# A nanobody against a bacterial immunity protein 35 domain

The surface this nanobody covered, on a bacterial immunity protein 35 domain-containing protein, had two characters. One part was a helix lined with acidic side chains. Beside it, loops and strands offered aromatic rings, a leucine and exposed backbone.

Target sequence: MSDCEKQLRDMCKQYAKEARAGDMRFYPLNYGDEEDHYEAYSIRYIIDGSGKYLGAKLMIAGGGPNVWVDTFEGEIQGFWGSDKCSFPIYDYEYIDDYWEEMYKCLS

Starting nanobody, a VHH of 113 residues: DVQLQASGGGSVQAGGSLRLSCVASQNVSSFTRLGWYRQVPGSQRERVALIKYDVTAYAGSVEGRFTISRDNAKNSIYLQMNNLKPEDSAVYYCRASTSNGYWGQGTQVTVSS

Computed backbone of the complex, before any changes:
């Protein structure tokens, strides 16, 4: 395993561990100090053909390795060049619920 | 508190079928998400099937062979597993969730070649 691939996997594993623990930093519009949550560099909605929310993809790290939260798959997904990994969150519902409410606010 | 009771596992030869059941202590229609996961020792638990609202999704390794369904009258979630392969051997767990997620206790599926 390359140093870059190992760094990517370690990074994603840590994010997944934090998300599984219900870390409040996964509430990007936190009530209070915004420094206490992960910034979403990119927000993409997953919708069905009728426009119904199914999930969101949130880029929480970028520039070198890109790390996403995918609330439909319930995963942390990492990408760095040709390297990729994914780690399940399991208890991801609080993130998915938050972004569903944000989606509803767009209409 | 929600309880999920998984059943229907067993031993079967490759190419066979099994149907897993998961009975919930409350109405399954009240959950946003219903799913089945599986785990082999030493690996992370992986999702194999999901119902979210009226949309189903499957892991690529089981698509076309497994079907998730629900029966609201019986408060039950099912996984029909056809054309089983040895690599499908695992403990299978159901999950149901709203803002909180609940797990079944698991049921062992063993597929022999």

The target's acidic stretch ran through D91, E93, D96, D97 and E100, with Y90 and Y92 among them and L54 and F72 in the neighboring patch. Numbering is sequential along each chain and follows no antibody scheme. Every structure and outcome here was computed, not measured.

Each mutant carried one edit to the binder and was compared with the parent, meaning the best design up to that point.

1. L50I changed a CDR2 leucine that rested against the target's F72. My guess, from the prediction, is that it greatly weakened binding. The isoleucine still met F72, but the binder's R47 lost its hydrogen bond to that residue's backbone. Branching closer to the main chain may have shifted how the two surfaces sat together.

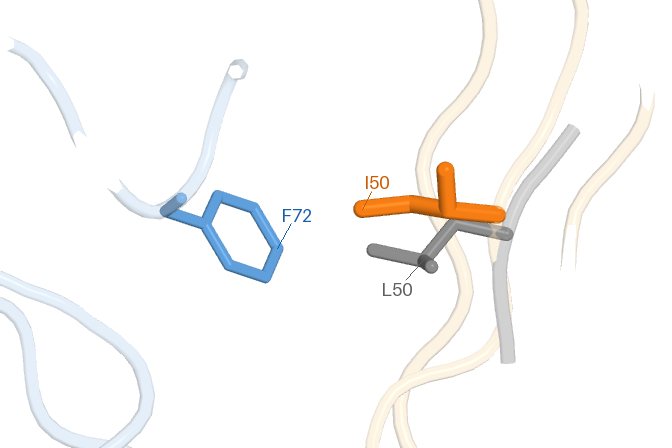
L50I beside the target's F72, with the old side chain gray, the new one orange and target residues blue. Only one of the repeated predictions is pictured each time, with dashes for its possible hydrogen bonds; the text goes by what most predictions agree on, which may be fewer bonds.

2. K52L replaced a CDR2 lysine that lay against the target's L54 and F72, hydrogen-bonded to the L54 backbone and formed a salt bridge with D96. Bottom line on K52L: much poorer predicted binding. The mutant could not be placed reliably on the target. Leucine offered a greasy surface but no charged tip, which the backbone and the acid probably needed.

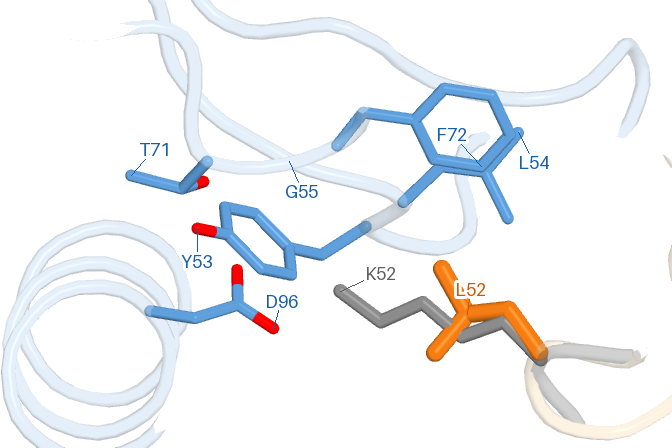
K52L laid onto the parent's pose, with target residues including L54, F72 and D96.

3. D54G removed the side chain of a CDR2 aspartate that had no consistent contact with the target. It left the binder's predicted hold looser than the parent's. Glycine made no lasting contact either, so the contacts do not explain the loss. One possibility is that the loop became too flexible.

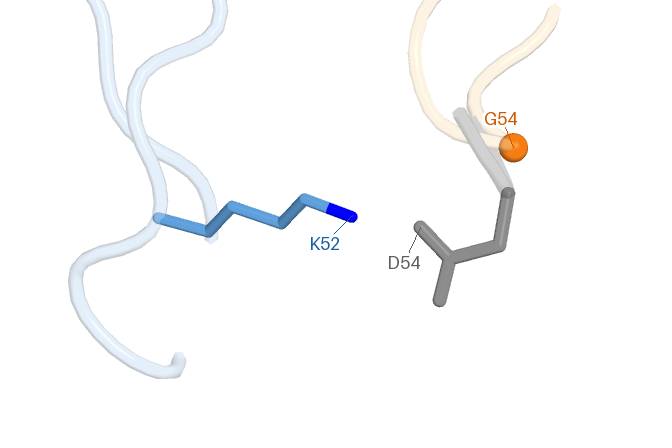
D54G with the target's K52.

4. S99K put a long, positive side chain in CDR3, where serine had grazed the target's E93, Y94 and D97. The edit was evaluated for its effect on binding, and the computed call was unfavorable. Lysine only brushed E93 and D97 and formed no salt bridge. Simply placing a positive charge near acids was apparently not enough.

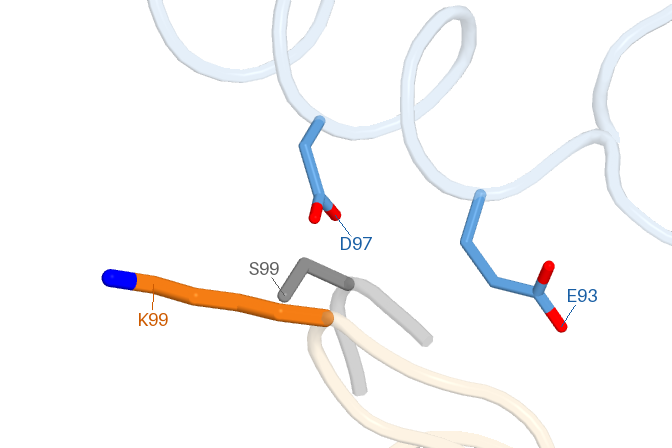
S99K with the target's E93 and D97.

5. R95W replaced a CDR3 arginine that formed salt bridges with the target's D91 and E93 and hydrogen-bonded to the Y90 backbone. By the prediction, it likely disfavored complex formation, and strongly. Tryptophan leaned on the target's Y92 instead. The binder's Y37 gained contact with Y90 and its K52 bonded to the T71 backbone, while its R47 and L50 lost their links to F72. The rearrangement apparently could not make up for the missing charge pairing.

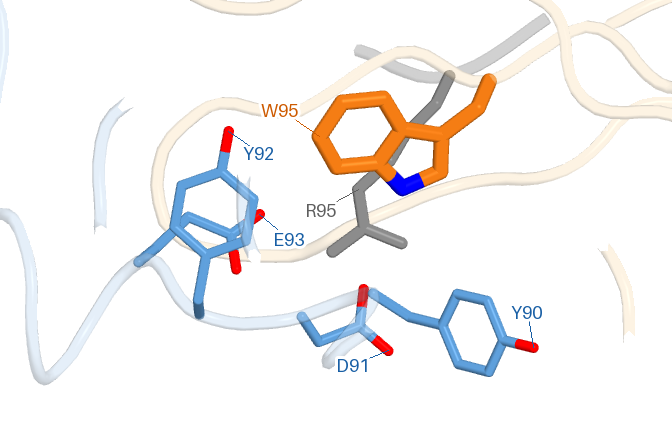
R95W with the target's Y90, D91, Y92 and E93.

6. Y53F took the hydroxyl off a CDR2 tyrosine that lay against the target's K52 and E100 and hydrogen-bonded to E100. My guess, going by the model, is that it weakened binding. The ring stayed against the target's K52, but contact with E100 vanished. Since only the hydroxyl differed, that hydrogen bond was probably doing useful work.

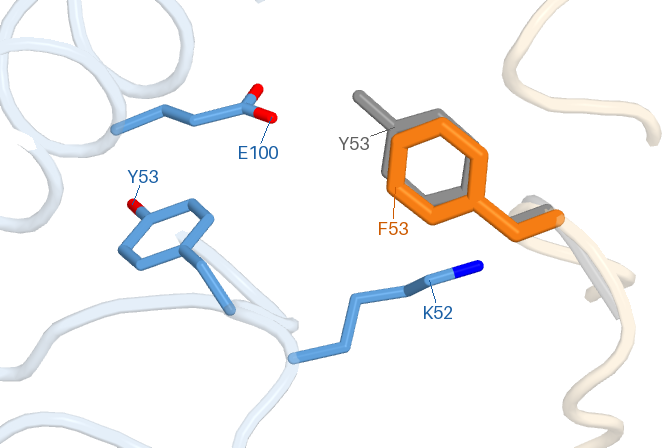
Y53F with the target's K52, Y53 and E100.

7. R33N shortened a CDR1 arginine that ran along the target's Y92, E93 and D96 and formed salt bridges with D96 and D97. Bottom line on R33N: predicted binding about the same, so the parent stayed. Asparagine only skimmed Y92 and E93. The contacts do not explain why so much could be given up so cheaply, though burying charges has a cost that can offset a salt bridge.

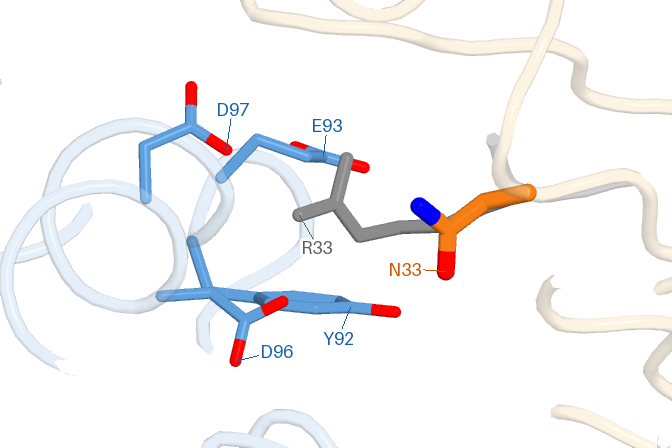
R33N with the target's Y92, E93, D96 and D97.

8. S97T added a methyl group to a CDR3 serine that touched the target's E93 and hydrogen-bonded to it. It left the modelled hold looser than the parent's. Threonine touched E93 without the hydrogen bond, and the binder's R33, Q44 and L50 lost contact with the target's Y92, P88 and F72, respectively. The spot may have been too tight for extra bulk.

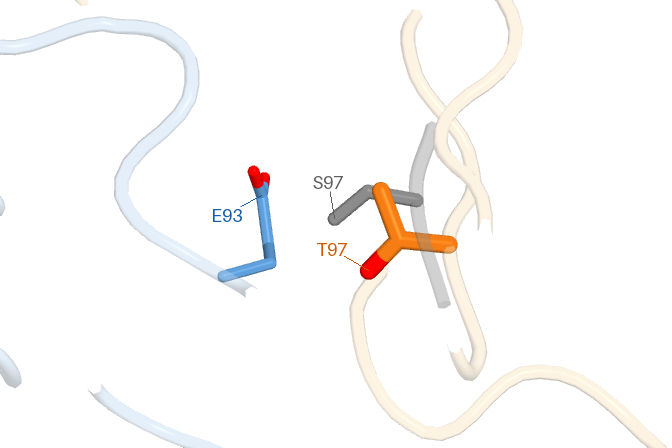
S97T with the target's E93.

9. R95Y put tyrosine in place of the arginine that held the target's D91, E93 and Y90 backbone. Its effect on binding was evaluated, and the predicted call was strongly unfavorable. No dependable arrangement of the complex emerged. Tyrosine can donate a hydrogen bond, but a neutral ring was presumably a poor partner for these acids.

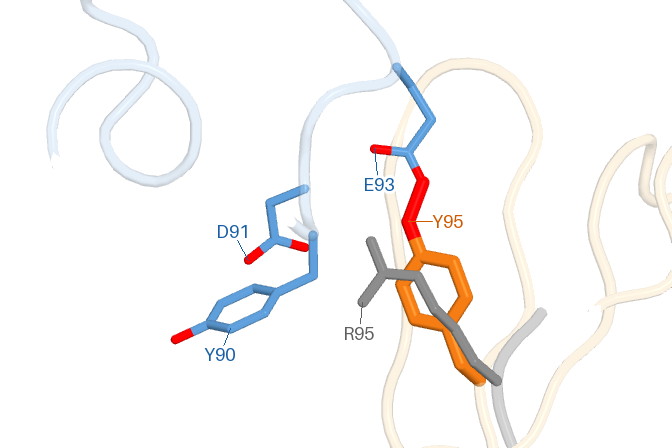
R95Y with the target's Y90, D91 and E93.

10. G101T gave a side chain to a CDR3 glycine that had only fleeting contact with the target's E93. The model suggested that it strongly disfavored complex formation. Threonine found no stable partner, and the binder's Q44 came away from the target's P88. These small changes hardly explain the loss. Perhaps CDR3 needed a backbone shape that comes easily only to glycine.

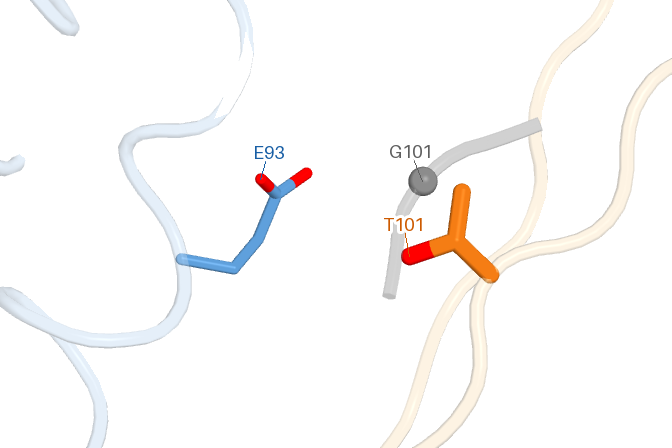
G101T with the target's E93.

11. R33H swapped in histidine for the arginine that lay along the target's Y92 and E93 and paired with D96 and D97. My guess from the computed result is that it weakened binding. Histidine kept Y92 and E93 but lost the salt bridges, while the binder's K52 gained a hydrogen bond to the target's T71 backbone. Lost charge cannot be the whole reason, since asparagine was tolerated. The ring may have fitted awkwardly.

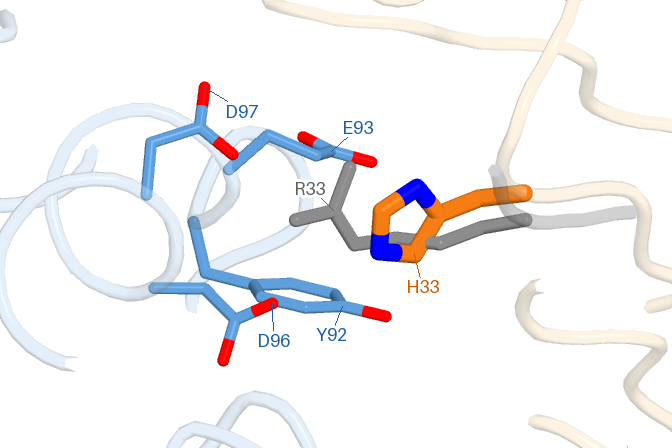
R33H with the target's Y92, E93, D96 and D97.

12. K52R exchanged one positive side chain for another, where the binder's lysine touched the target's L54 and F72, bonded to the L54 backbone and paired with D96. Bottom line on K52R: improved predicted binding, and this mutant became the parent. Arginine kept all those contacts and added a salt bridge to E100. Its longer reach and broad guanidinium group probably let it span acids a helical turn apart.

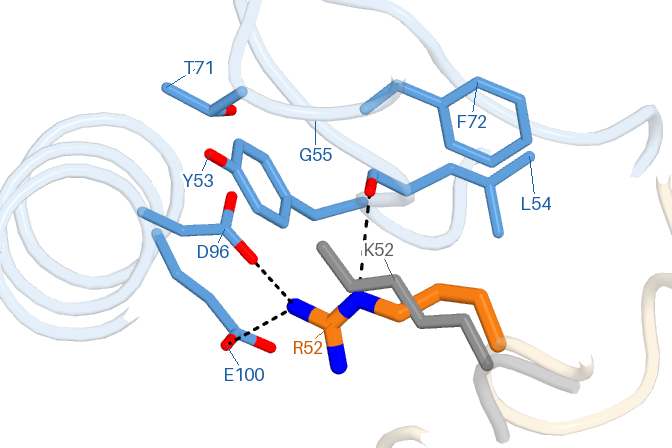
K52R with target residues including L54, F72, D96 and E100.

13. S97L, made on the K52R parent, replaced the serine that hydrogen-bonded to the target's E93. It left the predicted hold far looser. The model found no convincing way to seat this mutant. Leucine was bulkier than threonine and had no hydroxyl, so both results suggested that this spot suited a small hydrogen-bond donor.

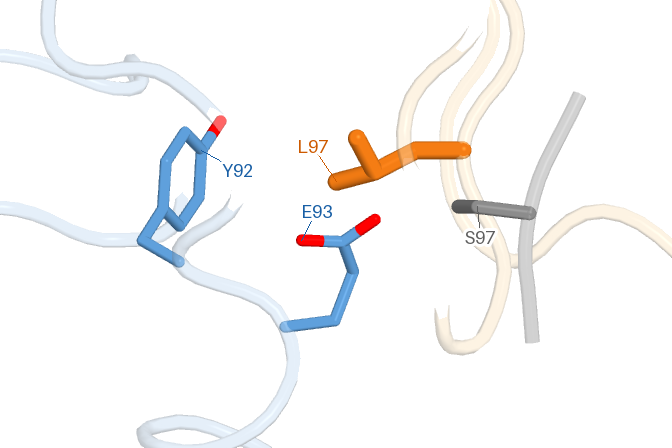
S97L with the target's Y92 and E93.

14. R95A cut back to a methyl group the arginine that engaged the target's D91, E93 and Y90 backbone. The edit was evaluated, and the computed call on binding was strongly unfavorable. The binder's placement became uncertain. Alanine was unlikely to crowd anything, which suggested that the aromatic replacements had suffered from losing arginine, and not just from their bulk.

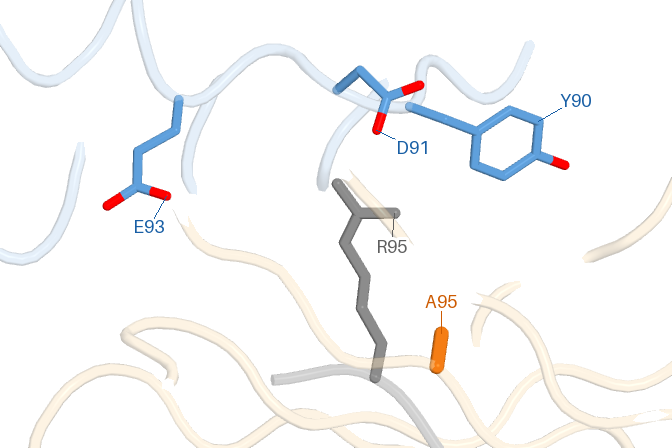
R95A with the target's Y90, D91 and E93.

15. R33L put a hydrophobic side chain where arginine lay along the target's Y92 and E93 and paired with D96 and D97. According to the prediction, it likely disfavored complex formation by a wide margin. No trustworthy complex was obtained. Leucine is close to asparagine in size, so the trouble may have been covering acidic groups with a side chain unable to hydrogen-bond.

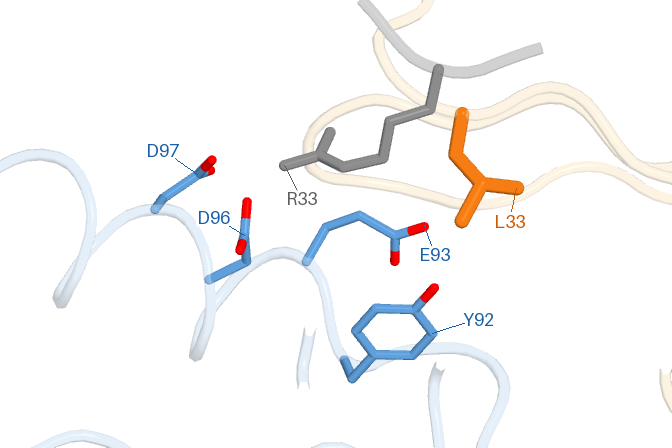
R33L with the target's Y92, E93, D96 and D97.

16. S99Y enlarged a CDR3 serine that, in the K52R parent, hydrogen-bonded to the target's D97. My guess, following the model, is that it greatly weakened binding. Tyrosine pressed against D97 without that bond. Together with the lysine mutant, this suggested that the position favored a short side chain.

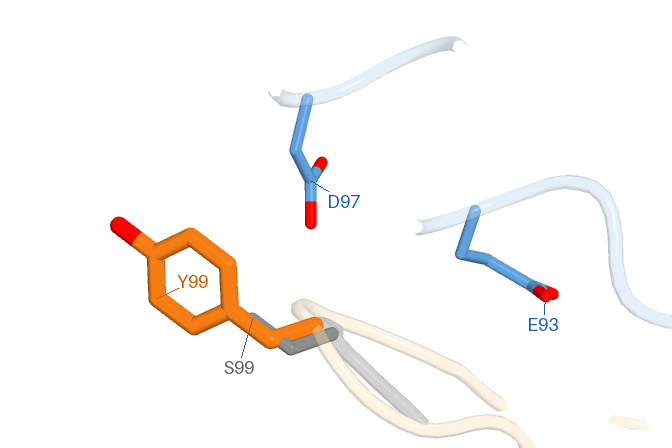
S99Y with the target's E93 and D97.

17. R33H came up again, now alongside R52, replacing the arginine that touched the target's Y92 and E93 and formed salt bridges with D96 and D97. Bottom line this time: much poorer predicted binding. Histidine met Y92 and E93 and hydrogen-bonded to D96, but the binder's L50 lost contact with the target's F72, and its R52 with L54. Positions 33 and 52 shared D96 as a partner, so a change at one may have unsettled the other.

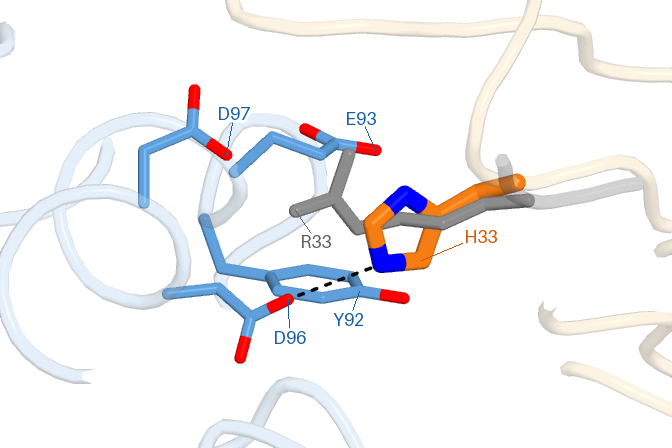
R33H with the target's Y92, E93, D96 and D97.

18. L50F put an aromatic ring in place of the leucine resting against the target's F72. It left the predicted hold tighter than the parent's, and the mutant became the new parent, carrying both K52R and L50F. The partner was still F72, so the gain probably came from a better fit between rings. Given the isoleucine result, shape seemed to matter as well as hydrophobicity.

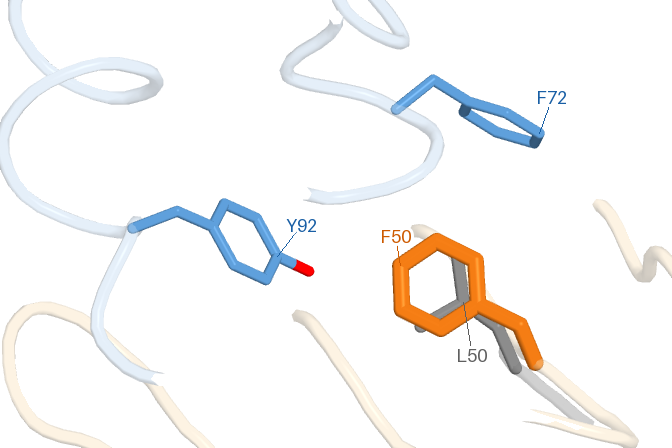
L50F with the target's F72 and Y92.

19. R95H placed histidine where arginine bonded to the target's Y90 backbone and paired with D91 and E93. Its effect on binding was evaluated, and the predicted call was unfavorable, so the parent stayed. Histidine made only glancing contact with E93. Shorter and mostly uncharged at neutral pH, it probably could not reproduce arginine's network.

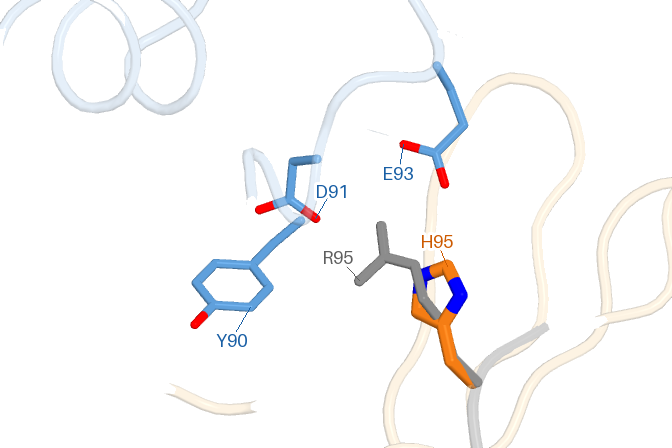
R95H with the target's Y90, D91 and E93.

The best design overall carried L50F and K52R. It was predicted to bind far better than the starting nanobody, and its interface was modelled with confidence.

Final sequence: DVQLQASGGGSVQAGGSLRLSCVASQNVSSFTRLGWYRQVPGSQRERVAFIRYDVTAYAGSVEGRFTISRDNAKNSIYLQMNNLKPEDSAVYYCRASTSNGYWGQGTQVTVSS

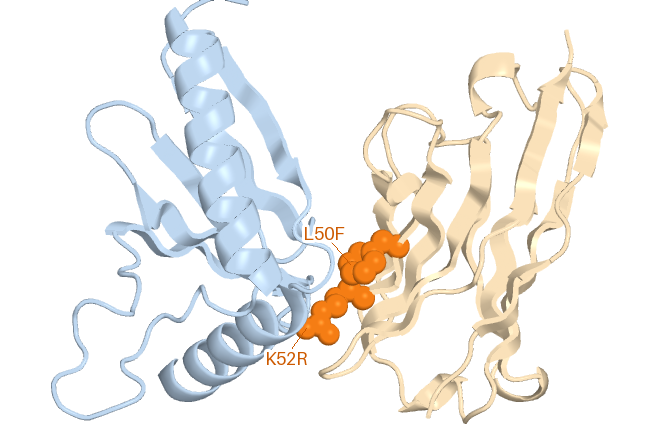
The final complex, with the target pale blue, the binder pale orange and the changed side chains, F50 and R52, as orange spheres.

So what does this target want from a binder? The predictions favored arginines placed to reach both acids and exposed backbone: R95 for the target's D91, E93 and Y90, and R52 for its D96, E100 and L54. They also favored phenylalanine at binder position 50, against the target's F72, and a tyrosine at 53 whose hydroxyl could reach E100. At position 33, arginine and asparagine did about equally well in the starting design, while histidine and leucine did worse.

In CDR3, the predictions favored small serines at 97 and 99, facing the target's E93 and D97. The binder's D54 and G101 were best left alone despite making little contact. Its framework also contributed, with R45 and W103 against the target's Y90, R47 at F72 and E73, and Q44 at P88, though none of these was edited. The changes to avoid, by these predictions, were hydrophobic replacements facing the acidic helix, isoleucine at 50, and extra bulk at the small CDR3 positions, even when it brought a positive charge.